Substitutions in a nanobody directed at ribosomal protein bS20

An aspartate in a short loop between two helices was the landmark of the site examined on bS20, a protein of the bacterial small ribosomal subunit. Glutamates lay on either side of it, and the site extended onto the C-terminal helix.

Target sequence: MATHKSALKRHRQNLKRRERNRQVKGGIRKGAKRVRMAVEAGDIELAQEWLAITIKRLDKAAEKGVIHKNNAARRKSRLTRLVNQAAAAQAQ

Starting nanobody: EVQLVESGGGVVQPGGSLRLSCAASGFTFPGGTMYWYRQAAGIERELIASIYRSGRTKYVDSVKGRFTISRDNSENTMYLQMNSLRAEDTGLYYCASFQIVLSGDRVRSYHYWGQGTLVTVSS

All structures were predicted, and every binding outcome was computed from them rather than measured. Residues were numbered sequentially along each chain, not by an antibody scheme.

In the starting model, the nanobody's CDR2 loop covered the target from Glu40 to Glu45, including the landmark Asp43. CDR3 lay across two target helices, one bearing Arg36 and Val39, the other Leu82 to Gln90. Every substitution was made in the nanobody, and each mutant was built on and compared with the baseline, the best design up to that point.

(1) Isoleucine in place of Arg53 was evaluated, and the prediction was unfavorable. In CDR2, the arginine had hydrogen-bonded to the backbone of target Glu40 and rested on Ala41. An isoleucine side chain cannot make that bond, and the mutant could not be placed reliably on the target.

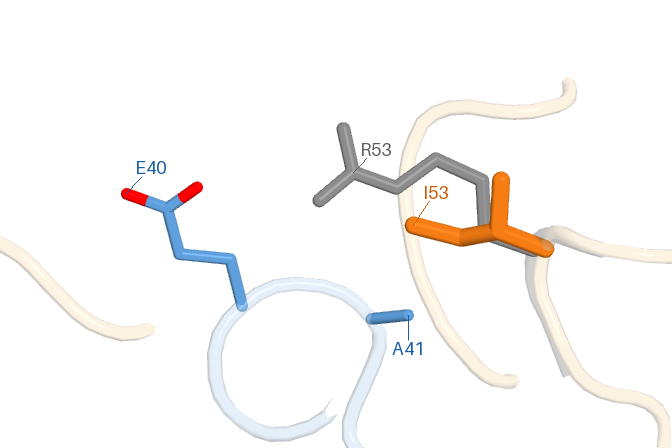
Isoleucine in place of Arg53, overlaid on the earlier pose near target Glu40 and Ala41, with the old side chain gray, the new one orange and the target residues blue. Only one of the repeated predictions is pictured each time, with dashes for its possible hydrogen bonds; the text follows the consensus of the predictions, so the two can differ.

(2) With isoleucine in place of Leu102, predicted binding was essentially unaffected, and the baseline was retained. This CDR3 residue still lay against target Arg36, Val39 and Glu40 and now reached Leu82. Nanobody Asp105 gained a backbone hydrogen bond to target Gln85 while Gly104 lost its own to target Arg36, possibly an even trade.

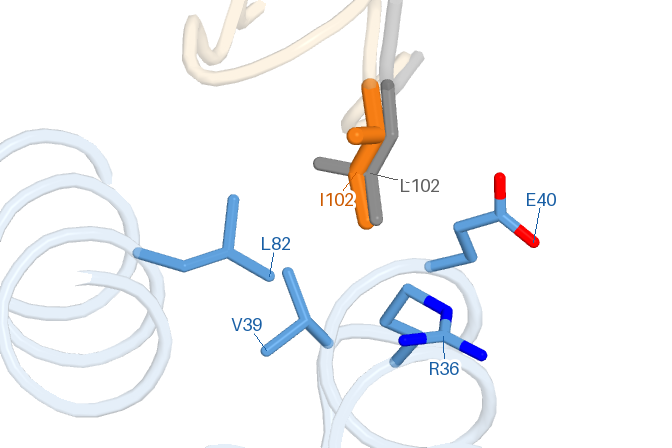
Isoleucine in place of Leu102, with target Arg36, Val39, Glu40 and Leu82.

(3) The mutant with aspartate in place of Arg53 and methionine in place of Leu102 was dropped as a weaker predicted binder. Both original residues had touched target Glu40, and no dependable arrangement emerged without them. Repulsion between the aspartate and that glutamate was plausible, but the substitutions were not separated.

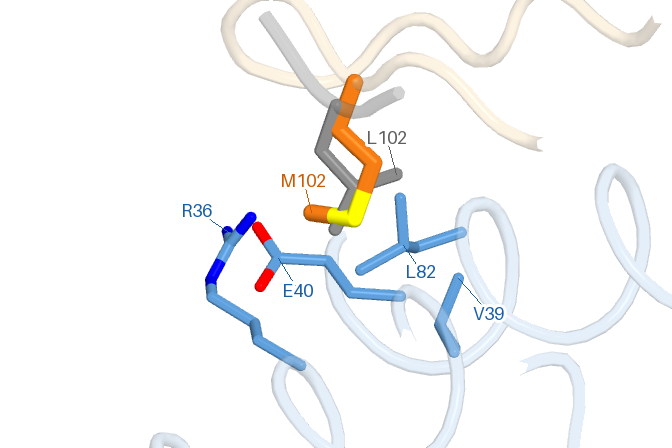
Methionine in place of Leu102, with target Arg36, Val39, Glu40 and Leu82.

(4) Given serine in place of Arg53, lysine in place of Arg56, glutamine in place of Lys58 and isoleucine in place of Phe98, modelled binding stayed level, so the baseline stood. Ser53 lacked the bond to target Glu40, and Ile98 kept target Gln90 but lost Ala89. Gln58 gave up a salt bridge to target Glu45, but Lys56 paired with both Asp43 and Glu45, perhaps compensating.

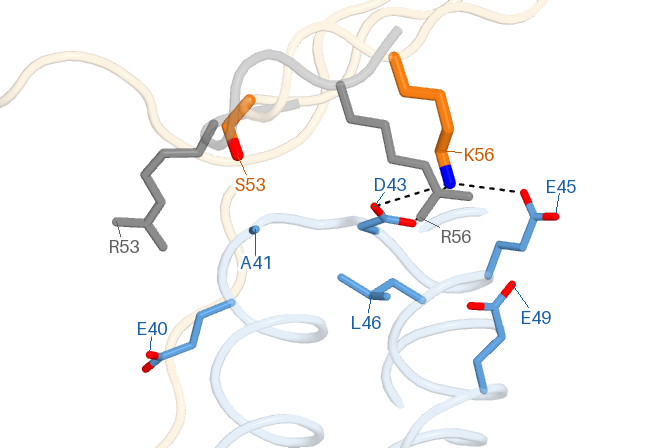
Lysine in place of Arg56 and serine in place of Arg53, with target Glu40, Ala41, Asp43 and Glu45.

(5) Threonine in place of Leu102 with aspartate in place of His111 was classed as strongly lowering predicted affinity. The leucine had covered target Arg36, Val39 and Glu40, while the histidine, late in CDR3, had bonded to the backbone of target Ala89. With both ends of this contact surface altered, the binding mode became uncertain.

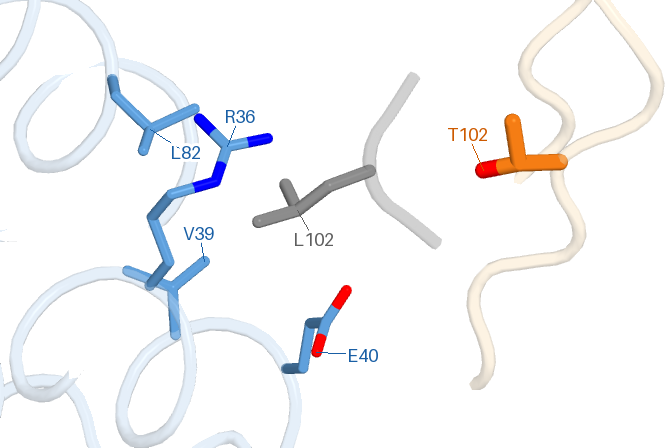
Threonine in place of Leu102, overlaid on the earlier pose near target Arg36, Val39, Glu40 and Leu82.

(6) After leucine was put in place of Phe98, predicted affinity was higher, and this mutant became the baseline. The CDR3 phenylalanine had touched target Ala89 and Gln90. Leucine kept only Gln90, which also lost its hydrogen bond from nanobody Tyr35. The contacts did not explain the gain.

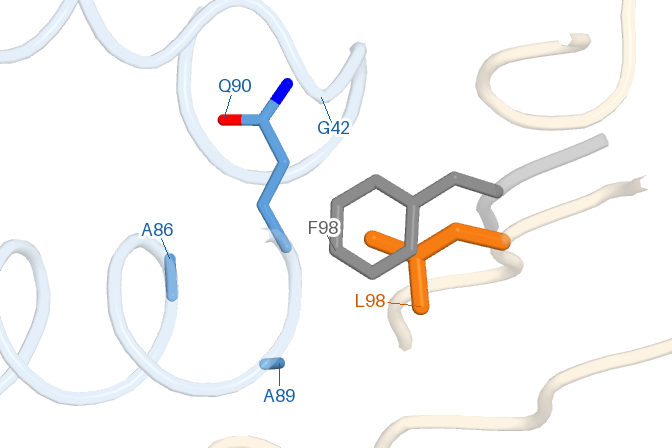
Leucine in place of Phe98, with target Gly42, Ala86, Ala89 and Gln90.

(7) Histidine in place of Tyr35, lysine in place of Gly104, leucine in place of Val107 and tyrosine in place of His111 were evaluated together, and the prediction was unfavorable. His35 stayed marginal, Lys104 kept the backbone bond to target Arg36, and Leu107 added target Ala86. Tyr111 leaned on target Ala89 and Gln90 without histidine's hydrogen bond, a possible cost that was not isolated.

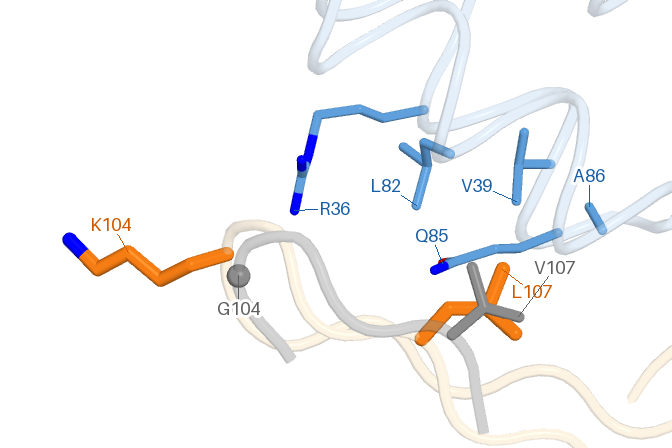
Leucine in place of Val107 and lysine in place of Gly104, with target Arg36, Leu82, Gln85 and Ala86.

(8) With histidine in place of Arg56 and isoleucine in place of Ser109, predicted binding was worse. The CDR2 arginine had formed salt bridges with target Asp43 and Glu45, whereas the shorter, largely neutral histidine held no lasting contact. That loss may have outweighed the new packing of Ile109, in CDR3, against target Ala89.

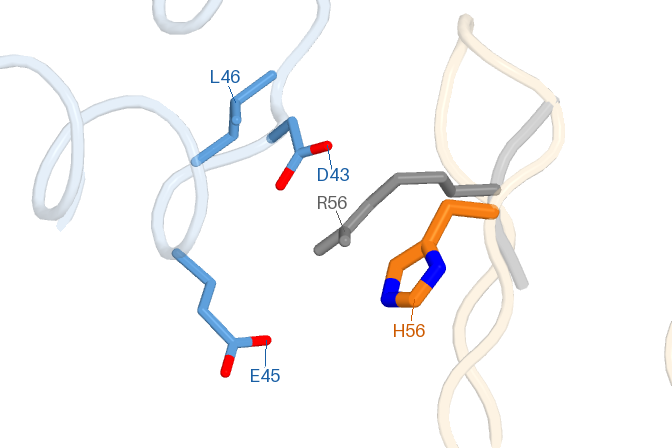
Histidine in place of Arg56, with target Asp43, Glu45 and Leu46.

(9) The mutant with isoleucine in place of Arg53, now on the Leu98 baseline, was discarded as a far weaker predicted binder. Arginine had rested on target Ala41 and shared a backbone-to-backbone hydrogen bond with it. No trustworthy complex resulted, suggesting that a side chain branched close to the backbone fitted poorly here.

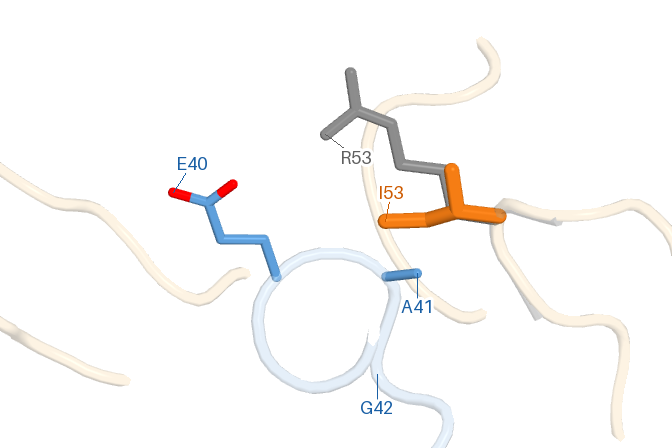
Isoleucine in place of Arg53, overlaid on the earlier pose near target Glu40, Ala41 and Gly42.

(10) Given glutamine in place of Leu102 and arginine in place of Gly104, modelled binding dropped sharply, and the nanobody's placement was unresolved. Glutamine would bring a polar amide where leucine had met target Val39 and Leu82. Arginine would add positive charge near target Arg36, which had bonded to the glycine's backbone. Either could have been responsible.

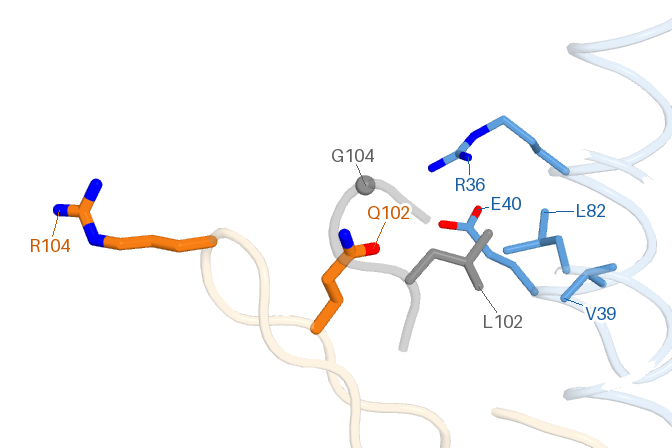
Glutamine in place of Leu102 and arginine in place of Gly104, overlaid on the earlier pose near target Arg36, Val39, Glu40 and Leu82.

(11) Glutamine in place of Arg106 was classed as preserving predicted affinity, and the baseline was unchanged. Both side chains only grazed target Gln85, consistent with a peripheral CDR3 position.

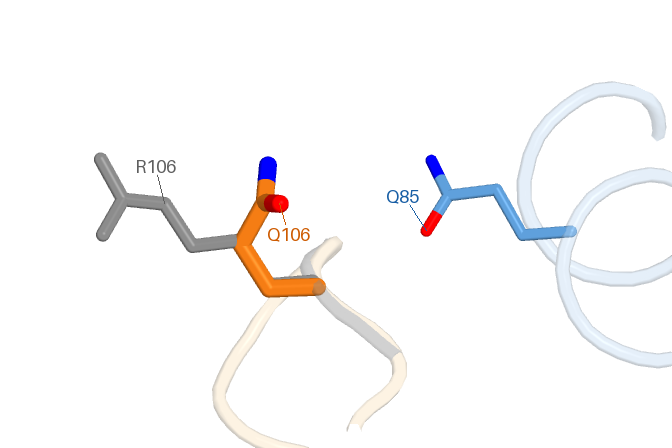
Glutamine in place of Arg106, with target Gln85.

(12) After asparagine was put in place of Tyr52, tyrosine in place of Ser54, isoleucine in place of Leu102 and glutamine in place of Arg106, predicted affinity was higher, and all four entered the baseline. Asn52 hydrogen-bonded to target Asp43, against which tyrosine had only packed. Tyr54 covered target Ala41, Asp43 and Leu46, a surface serine had scarcely reached. Ile102 added a backbone bond to target Glu40, and Gln106 stayed peripheral. Those last two substitutions had each been neutral alone, which pointed to the CDR2 pair without proving its role.

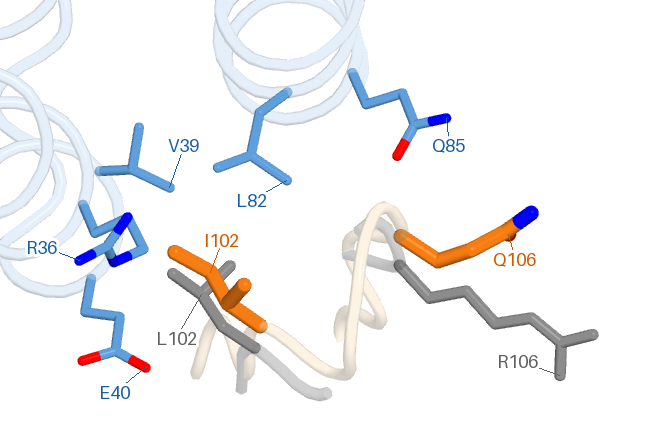
Isoleucine in place of Leu102 and glutamine in place of Arg106, with target Arg36, Val39, Glu40, Leu82 and Gln85.

(13) Phenylalanine in place of Asn52, aspartate in place of Lys58, threonine in place of Ile102 and tyrosine in place of His111 were evaluated, and the computed effect was unfavorable. The nanobody relocated, with Phe52 on target Glu49, Ala52 and Ile53, and Tyr111 on target Asp59. The substituted positions lost their hold on target Asp43, Glu45 and the Val39 patch, and the new contacts apparently did not compensate.

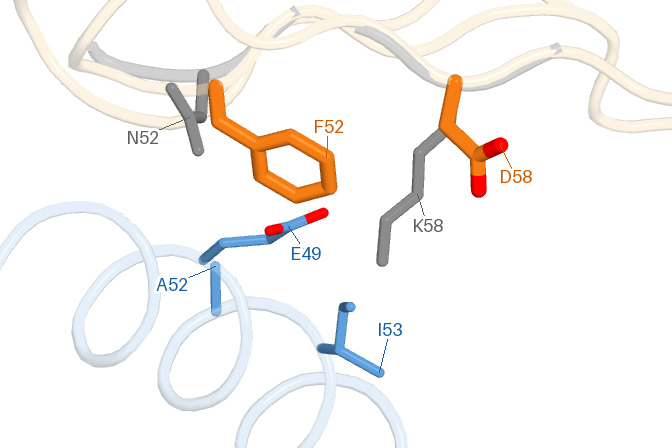
Phenylalanine in place of Asn52 and aspartate in place of Lys58, with target Glu49, Ala52 and Ile53 and the old binder overlaid on the new pose.

(14) With isoleucine in place of Arg53, this time between Asn52 and Tyr54, predicted binding was worse. Arginine's hydrogen bonds to the backbone of target Glu40 and Ala41 gave way to a glancing contact with Ala41. Both neighbors also lost some packing, suggesting that this position helped seat CDR2.

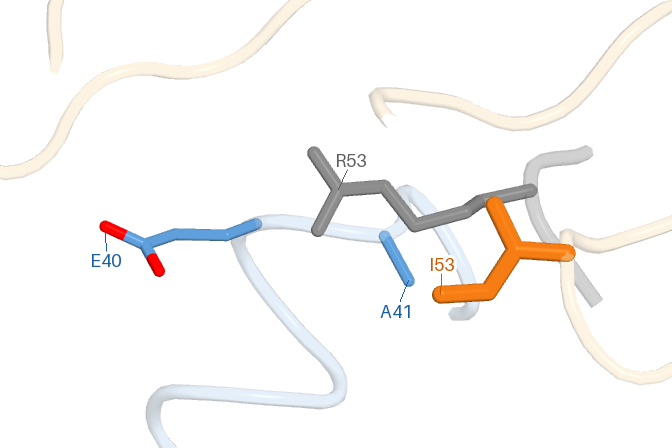
Isoleucine in place of Arg53, with target Glu40 and Ala41.

(15) The mutant with lysine in place of His111 was rejected, its predicted binding far worse. Histidine had only brushed target Ala89 and Gln92, whereas lysine packed against Gln92 and bonded to its backbone. However, nanobody Arg53 lost both hydrogen bonds and Asn52 left target Gly42, so the new contact may have come at the expense of CDR2.

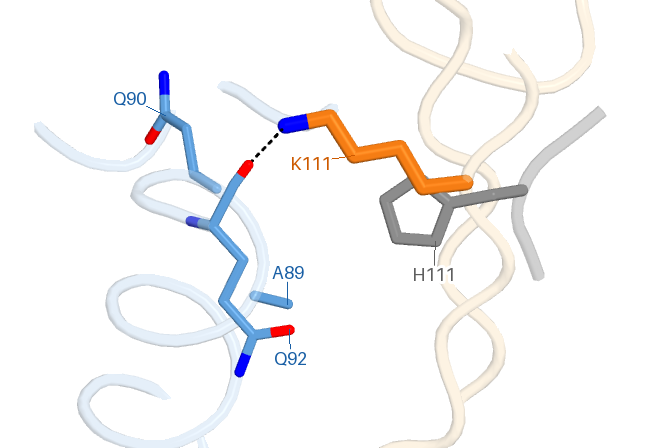
Lysine in place of His111, with target Ala89, Gln90 and Gln92.

(16) Given tyrosine in place of Lys58 and phenylalanine in place of Gln106, modelled binding fell. Phe106 reached target Arg81, but Tyr58 offered no stable replacement for lysine's salt bridge to target Glu45. Nanobody Arg56 took up that glutamate, so the lost charge was only a tentative explanation.

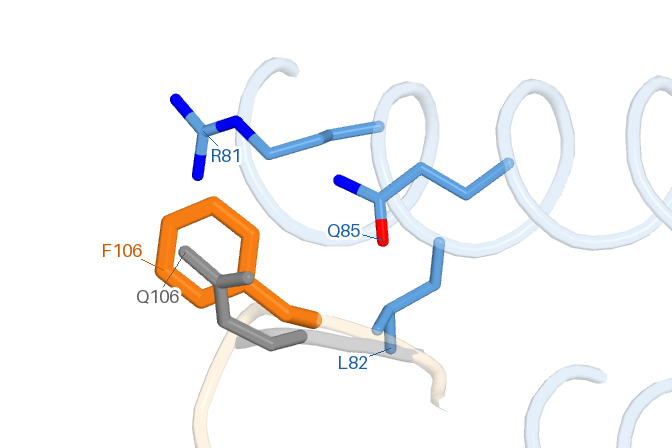
Phenylalanine in place of Gln106, with target Arg81, Leu82 and Gln85.

(17) Glutamate in place of Ile102 was classed as greatly lowering predicted affinity, and no credible complex was obtained. Isoleucine had sat among target Arg36, Val39, Glu40 and Leu82. A carboxylate there would probably be costly to bury against the hydrophobic pair and be repelled by Glu40.

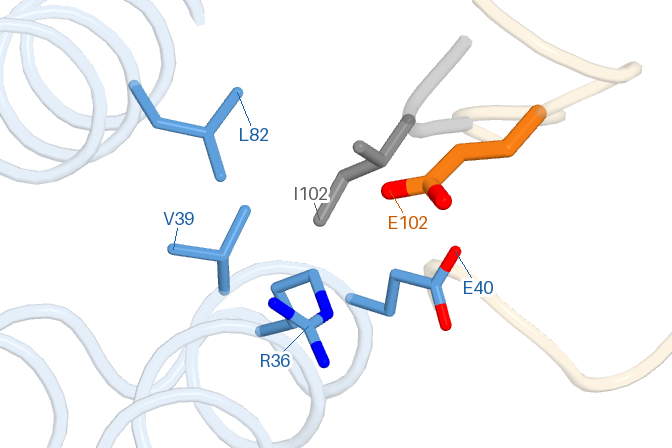
Glutamate in place of Ile102, overlaid on the earlier pose near target Arg36, Val39, Glu40 and Leu82.

(18) After leucine was put in place of Tyr35 and glycine in place of Asp105, predicted affinity was higher, and both joined the baseline. In CDR1, Leu35 lost tyrosine's faint contact with target Gln90. In CDR3, Gly105 gave up a salt bridge to target Arg78 and only skimmed Leu82. Nanobody framework residue Tyr37 gained a hydrogen bond to the backbone of target Gln92. The direct contacts did not explain the improvement, which may have been indirect.

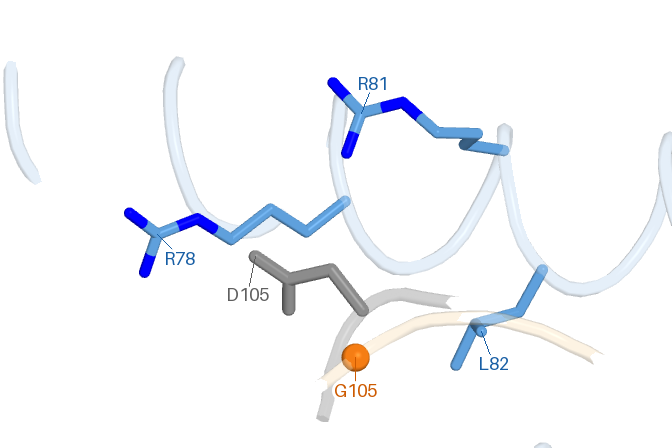
Glycine in place of Asp105, with target Arg78, Arg81 and Leu82.

(19) Methionine in place of Tyr54 and arginine in place of Ser109 were evaluated, and the prediction was strongly unfavorable. Methionine retained tyrosine's target partners, Ala41, Asp43 and Leu46. Unlike the marginal serine, Arg109 bonded to the backbone of target Ala89 and Gln92, while nanobody Tyr37 lost its bond to Gln92. These contacts did not account for so large a decline.

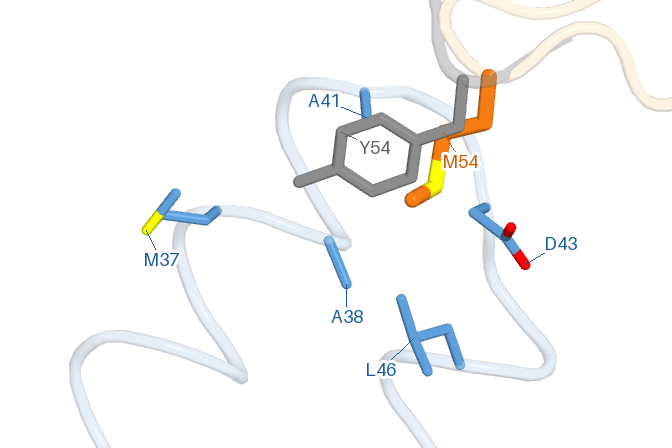
Methionine in place of Tyr54, with target Met37, Ala38, Ala41, Asp43 and Leu46.

Mutant 18 was the best design overall, with a confidently modelled interface and far better predicted binding than the start. Its new residues were Leu35, Asn52, Tyr54, Leu98, Ile102, Gly105 and Gln106.

Final nanobody: EVQLVESGGGVVQPGGSLRLSCAASGFTFPGGTMLWYRQAAGIERELIASINRYGRTKYVDSVKGRFTISRDNSENTMYLQMNSLRAEDTGLYYCASLQIVISGGQVRSYHYWGQGTLVTVSS

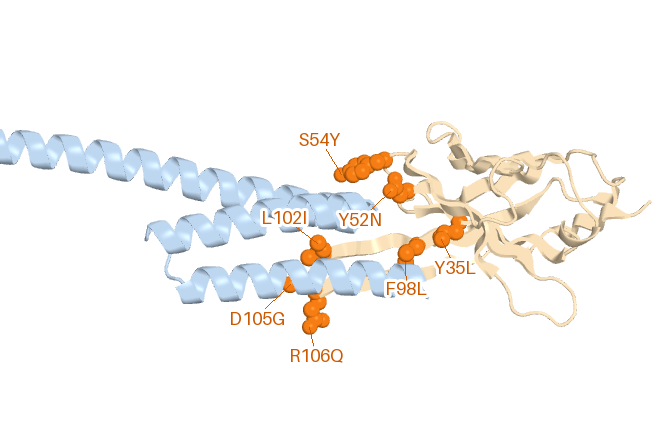
The final complex, with the target pale blue, the nanobody pale orange and side chains that differ from the start as orange spheres.

At the target's acidic loop, the predictions favored a CDR2 combining hydrogen-bond donors, positive charge and a broad packing surface. Asn52 and Arg56 engaged target Asp43, Arg53 held the backbone of target Glu40 and Ala41, and Tyr54 lay over target Ala41 and Leu46. Along the helices, they favored aliphatic CDR3 side chains: leucine or isoleucine at 102 against target Val39 and Leu82, and leucine over phenylalanine at 98 beside target Gln90. The nanobody's original Ile100 and Val107 completed that surface.

The predictions argued most directly against isoleucine at nanobody position 53, glutamate at 102 and lysine at 111, each tested alone, although serine at 53 was tolerated in one combination. Less certainly, because other substitutions came with them, they disfavored threonine or glutamine at 102, loss of positive charge at 56, bulky residues at 109 and other replacements for His111. Added contacts near the target's C-terminus did not improve predicted binding when CDR2 lost part of its hold on the acidic loop.